# Fitting an antibody to a DUF2795 protein, residue by residue

The starting design is an antibody Fv that sits against a largely helical face of a DUF2795 domain-containing protein from Saccharopolyspora.

Target sequence: MSGPPRGELLRLLSGVDYPATKQQIHEKLVAQGAPPACLAALEDLPEGTYVEPDTALQAIPYQSG

Starting design: VH: EVQLVQSGAEVKKPGSSVKVSCKASGGSFSNDAYSWVRQAPGQGLEWMGGIRPVLGTTNYAQKFQGRVTITADESTSTAYMELSSLRSEDTAVYYCARIELSHSNFGRDSWGQGTLVTVSS VL: NFMLTQPHSVSESPGKTVTISCTRSSGNIKNRSVYWYQQRPGSAPTTVIYRNSVRPSGVPDRFSGSIDSSSNSASLTISGLKTEDEADYYCQSSDTSPRVPVFGGGTKLTVL

A model of the two together, with the target as the first chain:
């Protein structure tokens, strides 16, 4: 069980312009300089269009501790 | 420039195991994803599984669950794929691929040269 | 689960243009990253398109990728065909949960 702190990932996701696809979220997090663990965790985000940061965060299946 | 160099060809008996290595040079090994894909003679490409070393997580195709183990050694920048209980149908070229996650060109992949594994009696 | 369907083979003359289709059986292809690979006999696959339409460094600009949402398909277009383009071409896209890459069956391109 590993993953980045959910608060940190939420902060990064909050900088995304919604609605956003998984690819658009990834692009924005790269542009924001997101930590590698956050970028790796995005691989598990289901494909789709997200309307707000909390929904995207909840869709990523991991626990940070 | 990222290069992936795989271990050499192997000939195996049915029921045995094979472990193929994939050494990465260039880039940050732990920050990218590593994937294993095989190709039987005259056939298409088939995904087997992958690993994300920074997370320590693996994901396997259902077909190979229970027979495949994918690992990474961060100190040597090497990914491994071990396939057990080999059958003649496992004769294939086994490829590793590196998928970049951390740069503006994220999603870009690089492929190893392939490793032929022949399973015969 | 989903499938990616490609024509089994296509052929065209040098200097002409060919388009290879890749149709996704379910789920909207527009929001799923599509890759295209070239594989010459005896060689490893090489990426000619990633993220739907992006060419890796070193891939000629006569290779292009596109998405058609109405037919739920991707296309690889190769203009100015050269004999060296004769190869197998595979598309790839991923499922959404769990994340599973799926390859098309491949298309054999013959340059006559």
């Amino acid at each position: 069980m590993s993953g980045p702190p959910r608060g940190e990932l939420l902060r990064l996701l909050s900088g995304v312009d919604y609605p956003a696809t998984k690819q658009q979220i990834h692009e924005k997090l790269v542009a924001q300089g997101a930590p590698p663990a956050c970028l790796a965790a995005l691989e598990d985000l289901p494909e789709g269009t997200y309307v707000e940061p909390d929904t995207a965060l909840q869709a990523i299946p991991y626990q940070s501790g | 420039e990222v290069q992936l160099v795989q271990s050499g060809a192997e000939v195996k008996k049915p029921g045995s195991s094979v472990k193929v290595s994939c050494k990465a040079s260039g880039g940050s090994f732990s920050n990218d994803a590593y994937s294993w894909v095989r190709q039987a003679p005259g056939q298409g490409l088939e995904w087997m599984g992958g690993i994300r070393p920074v997370l320590g997580t693996t994901n396997y195709a259902q077909k190979f669950q229970g027979r495949v183990t994918i690992t990474a050694d961060e100190s040597t920048s090497t990914a491994y794929m071990e396939l057990s209980s080999l059958r003649s149908e496992d004769t294939a070229v086994y490829y590793c691929a590196r998928i970049e996650l951390s740069h503006s060109n994220f999603g870009r992949d690089s492929w190893g040269q392939g490793t032929l594994v022949t399973v015969s009696s | 689960n989903f499938m990616l369907t490609q024509p089994h083979s296509v052929s065209e003359s040098p200097g002409k243009t060919v388009t290879i289709s890749c149709t996704r059986s379910s789920g909207n292809i527009k929001n799923r990253s599509v890759y295209w690979y070239q594989q010459r006999p005896g060689s490893a696959p090489t990426t000619v398109i990633y993220r739907n339409s992006v060419r890796p460094s070193g891939v000629p600009d006569r290779f292009s990728g596109s998405i058609d949402s109405s037919s739920n398909s991707a296309s690889l277009t190769i203009s100015g065909l050269k004999t060296e383009d004769e190869a197998d071409y595979y598309c790839q896209s991923s499922d959404t949960s769990p994340r599973v890459p799926v390859f098309g069956g491949g298309t054999k391109l013959t340059v006559l």

Residues are numbered sequentially along each chain, not by an antibody convention. In CDR-H2, heavy-chain V54 and L55 cover the target helix around P36, A37 and A40, while heavy-chain R52 forms a salt bridge with target D44. In CDR-H3, heavy-chain L101 rests against target A40 and E43, and heavy-chain F106 leans on the helix carrying target H26. Light-chain R51 meets target Q23, and light-chain R99 pairs with target E43 and E47.

Every structure here is a computed model, and every binding outcome is a prediction, not a measurement. Each step makes a substitution in the working design, the best variant so far, and is judged against it.

## 1. Light-chain V54Y

Would you expect light-chain V54Y to help this binder engage the target? Yes, it is predicted to help.

The valine in CDR-L2 has no consistent contact with the target, whereas the longer tyrosine reaches target Q23. The pose also shifts. Heavy-chain R52 gains a salt bridge to target E43, heavy-chain F106 trades target E27 for K22, and light-chain N31 hydrogen-bonds to the backbone of target E47 as light-chain R32 lets go of that residue. The benefit may come from the ring, the reseating or both. Y54 joins the working design.

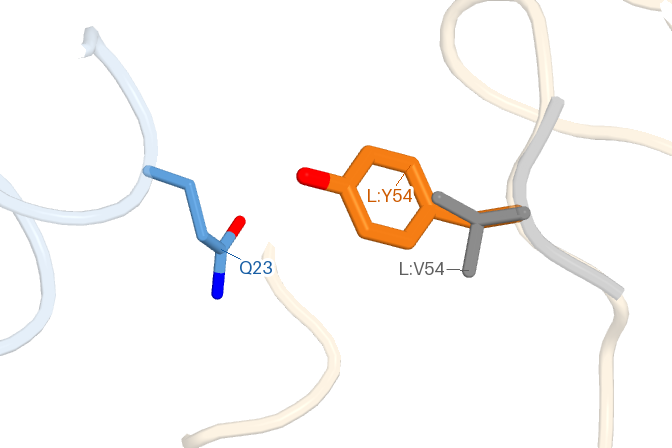
Light-chain V54Y beside target Q23, with the old binder laid onto the new pose, the old side chain in gray, the new one in orange and the target in blue. Throughout, dashed lines are the polar contacts of just the one model drawn; the description keeps to bonds found in a majority of the models.

## 2. Light-chain N31G

What's the likely effect of light-chain N31G? A gain in predicted binding.

This CDR-L1 asparagine holds the backbone of target E47 through both its side chain and its main chain. Glycine keeps only the main-chain hydrogen bond, so the contacts alone don't explain the gain. Perhaps glycine's flexibility lets the two loops meet with less strain. G31 is carried forward.

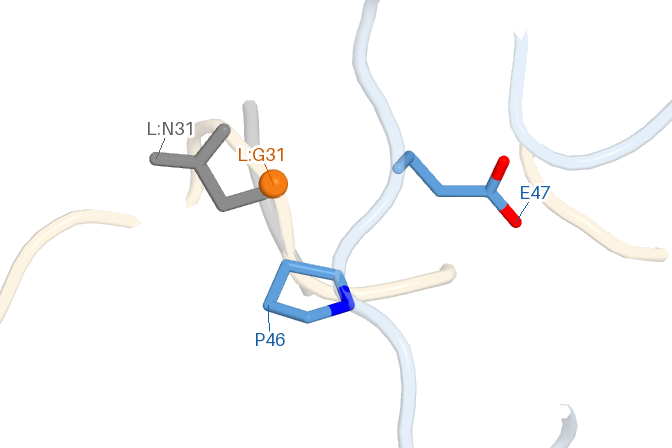
Light-chain N31G next to target P46 and E47.

## 3. Heavy-chain L55E

Does heavy-chain L55E help or hurt? It hurts predicted binding badly.

Leucine covers target A37 and A40, whose methyl groups make a small nonpolar patch on the helix. With glutamate, the complex cannot be modeled reliably, so its contacts are unknown. A carboxylate would plausibly pay to shed water against these alanines and get little back. L55 stays.

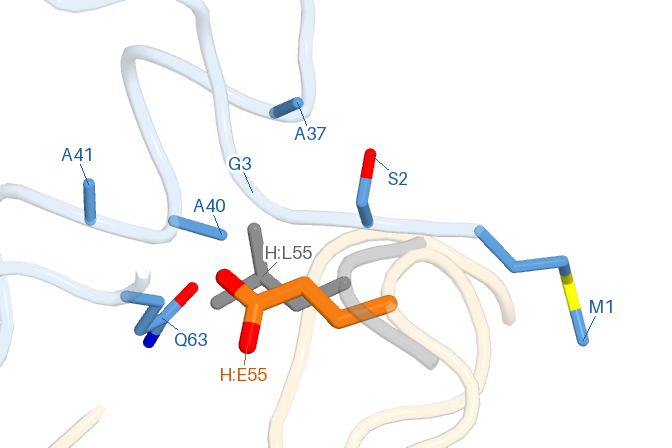
Heavy-chain L55E laid onto the earlier design's pose, near target A37, A40 and A41.

## 4. Heavy-chain L101Y

Does heavy-chain L101Y leave binding unchanged? No, predicted binding drops sharply.

Like leucine, tyrosine lies against target A40 and E43 and keeps a backbone hydrogen bond to target H26. It even adds a hydrogen bond to target E43, while heavy-chain H103 picks up target V30. None of that accounts for a loss, though the bulky ring may fit poorly in a space suited to leucine. The working design keeps L101.

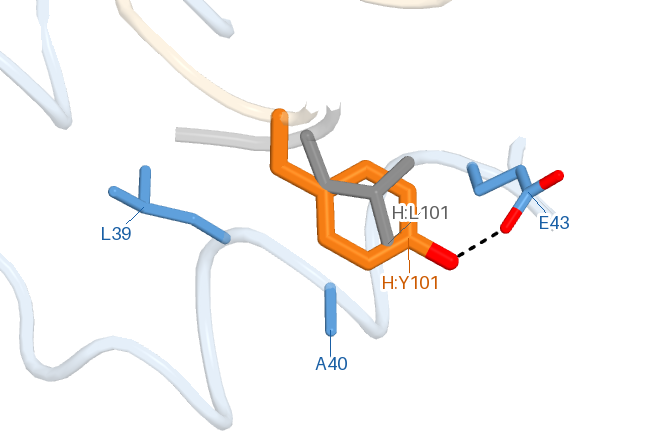
Heavy-chain L101Y with target L39, A40 and E43.

## 5. Heavy-chain R52F

Does the heavy-chain R52F variant retain, exceed or fall short of the working design's binding? It is predicted to fall far short.

Arginine makes salt bridges with target E43 and D44. The phenylalanine variant yields no trustworthy pose to compare, but its ring offers these acids neither a positive charge nor a hydrogen-bond donor, which is a likely source of trouble. R52 remains.

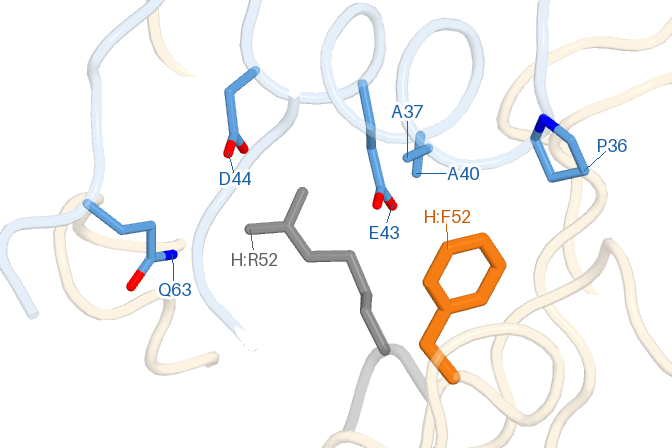
Heavy-chain R52F near target A40, E43 and D44.

## 6. Heavy-chain R52Q

Would you expect heavy-chain R52Q to help the binder engage? No, it is expected to hinder engagement severely.

Glutamine hydrogen-bonds to target E43, but arginine's salt bridges to target E43 and D44 are gone. In this working design, a shorter, neutral amide seems to be a poor exchange for a charged group spanning both acids. The substitution is set aside.

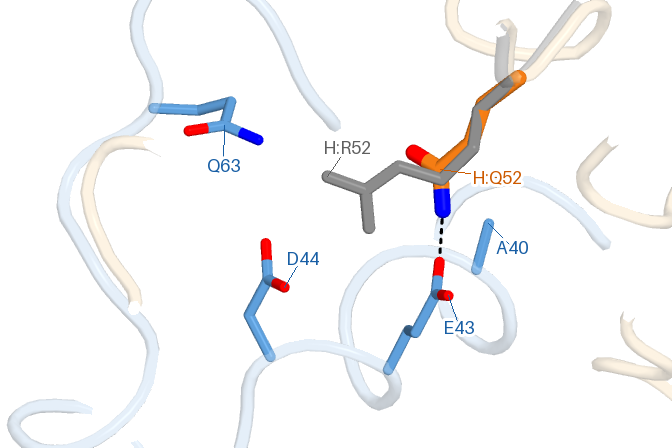
Heavy-chain R52Q with target A40, E43, D44 and Q63.

## 7. Light-chain G31R

What's the likely effect of light-chain G31R? A large loss in predicted binding.

Arginine preserves glycine's main-chain hydrogen bond with target E47, adds a side-chain bond to that same backbone and touches target P46. The extra contacts give no reason for the drop. One possibility is that a long side chain costs the loop a shape that glycine adopts easily. G31 stays.

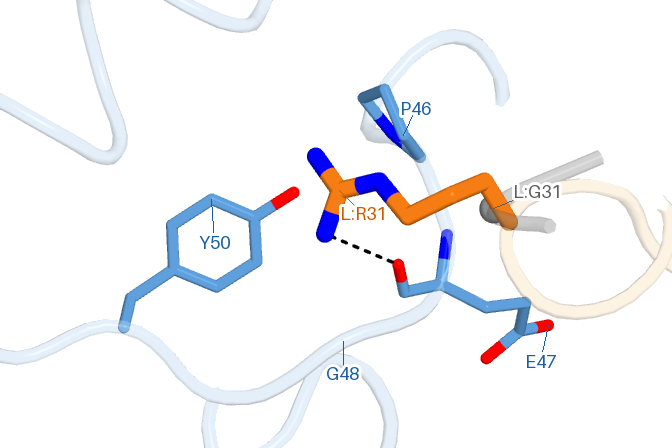
Light-chain G31R beside target P46, E47, G48 and Y50.

## 8. Light-chain R51D

Does light-chain R51D help or hurt? The prediction is that it hurts a great deal.

This CDR-L2 arginine lies against target K22, a like charge, but it also hydrogen-bonds to target Q23 and forms a salt bridge with target E47. Aspartate leaves the binder's placement uncertain. It is probably too short to replace those bonds, and repulsion from target E47 may outweigh any attraction to the lysine. R51 is kept.

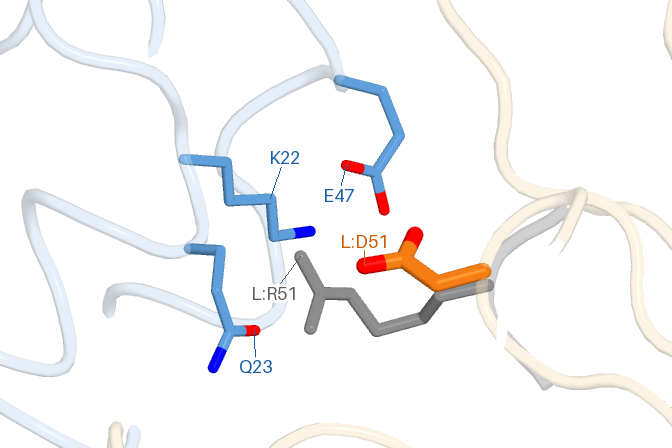
Light-chain R51D laid onto the earlier design's pose, with target K22, Q23 and E47.

## 9. Heavy-chain I99K

Does heavy-chain I99K leave binding unchanged? No, predicted binding goes up.

The isoleucine in CDR-H3 only grazes target E43. Lysine lies along that glutamate and forms a salt bridge with it, while light-chain R99 gains a hydrogen bond to the glutamate's backbone. Longer reach and a complementary charge appear to turn a marginal position into a useful one. K99 enters the working design.

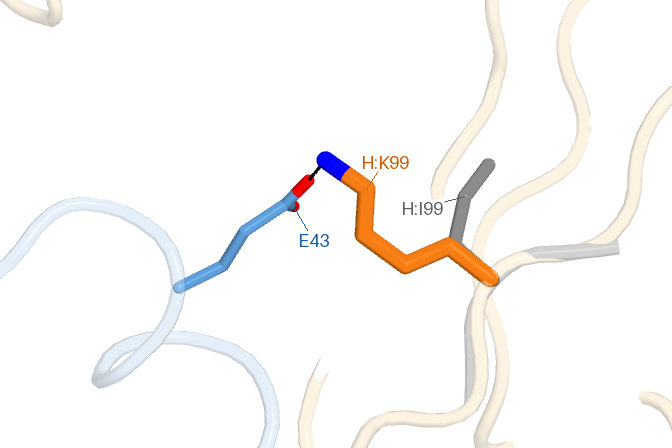
Heavy-chain I99K next to target E43.

## 10. Heavy-chain K99R

Does heavy-chain K99R match, beat or trail the working design? It roughly matches it in predicted binding.

Arginine keeps the salt bridge to target E43, though without lysine's close packing. That suggests the charge matters more here than the exact shape carrying it. With no clear gain, K99 stays.

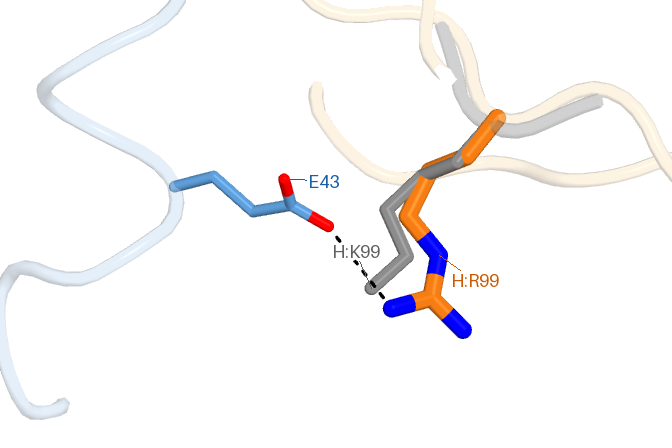
Heavy-chain K99R next to target E43.

## 11. Heavy-chain R52H

Would you expect heavy-chain R52H to improve engagement? No, modeled engagement seems about the same.

Histidine replaces the salt bridges to target E43 and D44 with a hydrogen bond to E43. Light-chain R99 also loses some of its hold on target E43, and light-chain S97 leaves target P61.

Glutamine makes a similar hydrogen bond in step 6 and fares far worse, so these contacts don't explain the tolerance. The histidine ring may fit better, or heavy-chain K99, now present, may make the arginine's charge less necessary. The working design retains R52.

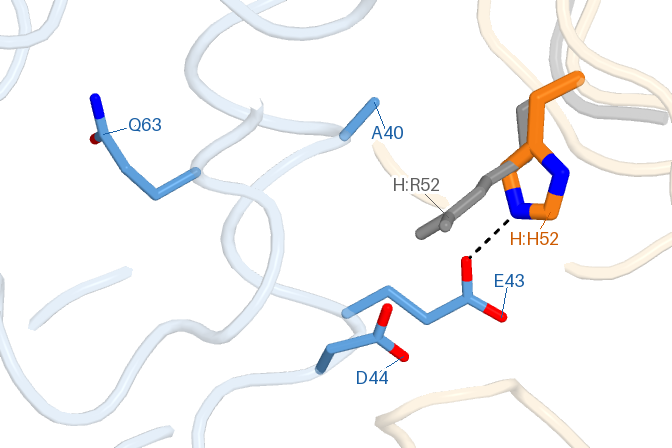
Heavy-chain R52H with target A40, E43, D44 and Q63.

## 12. Heavy-chain F106L

What's the likely effect of heavy-chain F106L? A loss in binding, as modeled.

Phenylalanine spans two target helices, touching K22 and H26 on one and L42 and E43 on the other. Leucine reaches only the first pair. Nearby backbone hydrogen bonds rearrange too: heavy-chain H103 takes over from L101 at target H26, and heavy-chain S104 bonds to target Q23. These apparently cannot make up for the ring's breadth, and F106 stays.

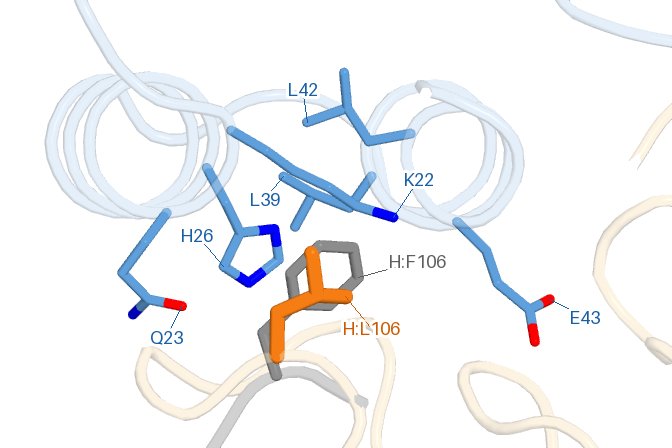
Heavy-chain F106L among target K22, Q23, H26, L39, L42 and E43.

## 13. Heavy-chain K99Q

Does heavy-chain K99Q help or hurt? It is predicted to hurt.

Where lysine forms a salt bridge, glutamine merely brushes target E43. Light-chain R99 also loses its bond to that residue's backbone and its salt bridge with target D44. Lysine and arginine both do well here while isoleucine and glutamine lag, pointing to positive charge as the useful feature. K99 remains.

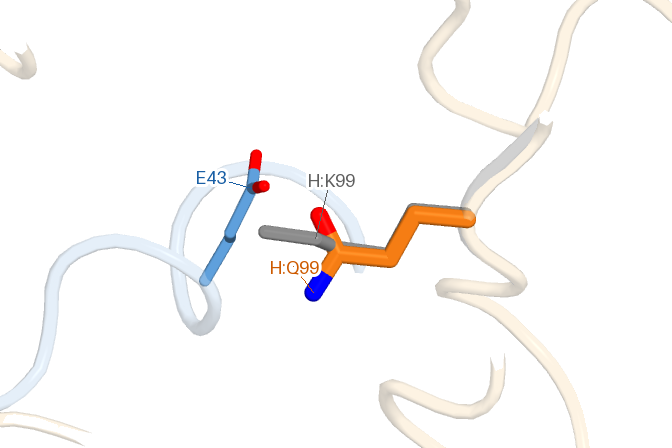
Heavy-chain K99Q beside target E43.

## 14. Heavy-chain L101V

Does heavy-chain L101V leave binding unchanged? No, computed binding goes down.

Valine keeps leucine's backbone bond to target H26 and still touches target A40 and E43, but light-chain R99 loses its hydrogen bond to the backbone of target E43. Valine is shorter and branches closer to the main chain, so it may fill the space less snugly. L101 is kept.

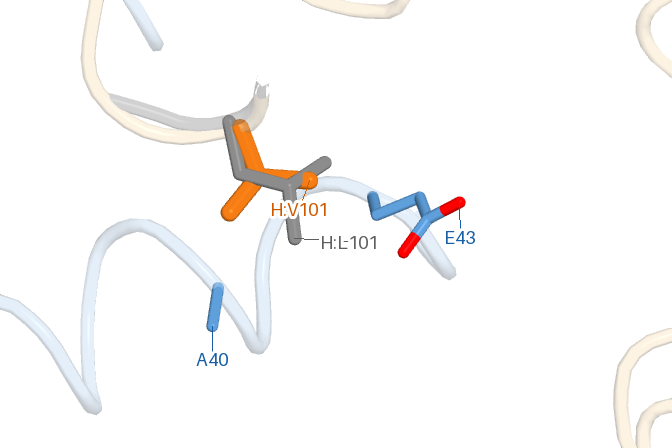
Heavy-chain L101V with target A40 and E43.

## 15. Heavy-chain L101I

Does the heavy-chain L101I variant retain, exceed or fall short of the working design's binding? It falls far short in the prediction.

The backbone bond to target H26 survives, but the side chain's contacts move from target A40 and E43 to L39 and A40. Isoleucine is the same size as leucine and differs in where it branches. Taken with tyrosine and valine, this suggests a site that selects for shape as well as nonpolar character. L101 stays again.

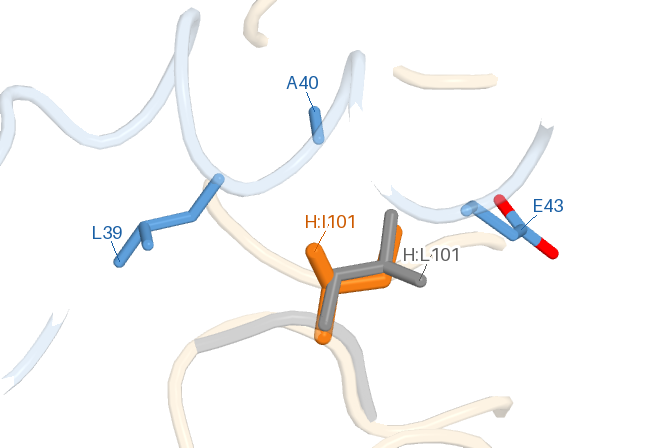
Heavy-chain L101I with target L39, A40 and E43.

## 16. Light-chain G31E

Would you expect light-chain G31E to help the binder engage the target? No, it is predicted to hinder engagement.

Glutamate loses glycine's main-chain bond with target E47 and only skims target P46 and E47. Light-chain R32 and S33 gain contacts with target D44 and E47, respectively, while light-chain T96 and S97 lose theirs with target D44 and P61. Charge repulsion may contribute, but asparagine and arginine also trail glycine, so a need for room or flexibility fits the whole series better. G31 remains.

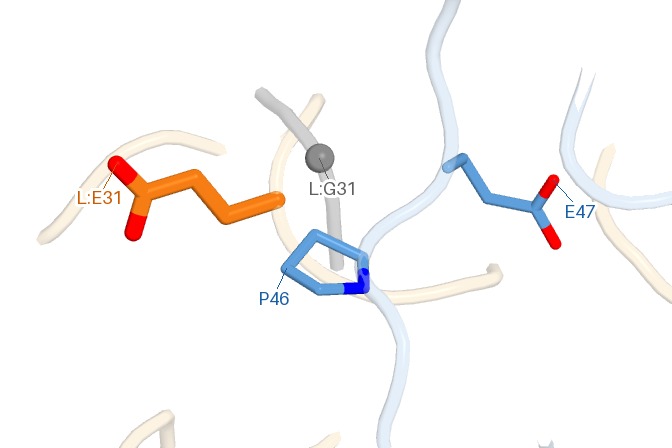
Light-chain G31E beside target P46 and E47.

## 17. Light-chain S97D

What's the likely effect of light-chain S97D? No real change in predicted binding.

Serine and aspartate both rest against target P61 from CDR-L3. The added charge finds no partner and seems to carry little cost, perhaps because it can stay in water. The working design keeps S97.

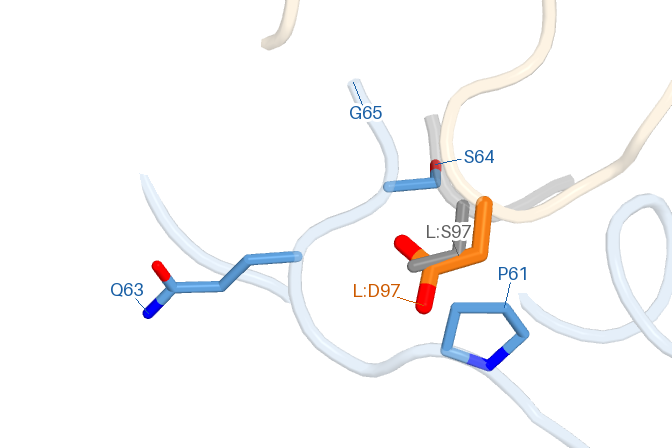
Light-chain S97D near target P61, Q63, S64 and G65.

## The resulting design

The best design of the series carries light-chain V54Y + light-chain N31G + heavy-chain I99K. It is predicted to bind far better than the start, and its interface is modeled with confidence.

Final design: VH: EVQLVQSGAEVKKPGSSVKVSCKASGGSFSNDAYSWVRQAPGQGLEWMGGIRPVLGTTNYAQKFQGRVTITADESTSTAYMELSSLRSEDTAVYYCARKELSHSNFGRDSWGQGTLVTVSS VL: NFMLTQPHSVSESPGKTVTISCTRSSGNIKGRSVYWYQQRPGSAPTTVIYRNSYRPSGVPDRFSGSIDSSSNSASLTISGLKTEDEADYYCQSSDTSPRVPVFGGGTKLTVL

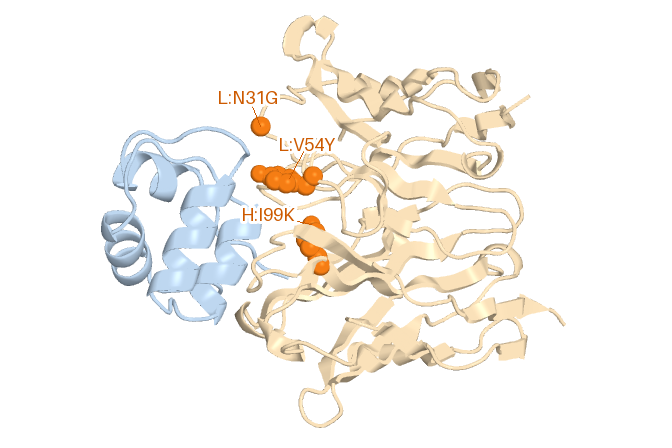
The whole final complex, with the target in pale blue, the binder in pale orange and the side chains that differ from the start as orange spheres.

## What this target wants from a binder

The predictions favor positive charge facing the target's acidic E43, D44 and E47. Heavy-chain position 99 does best with lysine or arginine, and light-chain R51 pairs with target E47 despite the nearby target K22. Light-chain R99 also joins this network, though it is never varied. Heavy-chain position 52 suits arginine and, at least alongside heavy-chain K99, accepts histidine.

On the helices, the models favor nonpolar side chains of particular shapes: leucine at heavy-chain 55 over the alanines, leucine specifically at heavy-chain 101, and phenylalanine at heavy-chain 106 to span both helices. In the light chain, they prefer tyrosine at 54 to reach target Q23 and glycine at 31 against the backbone of target E47, while position 97 takes serine or aspartate about equally.

The predictions argue against acids at heavy-chain 55 or light-chain 51, phenylalanine or glutamine at heavy-chain 52, and neutral residues at heavy-chain 99. They also discourage adding bulk just to collect contacts: tyrosine at heavy-chain 101 and arginine at light-chain 31 both make more of them, yet both are predicted to bind far worse.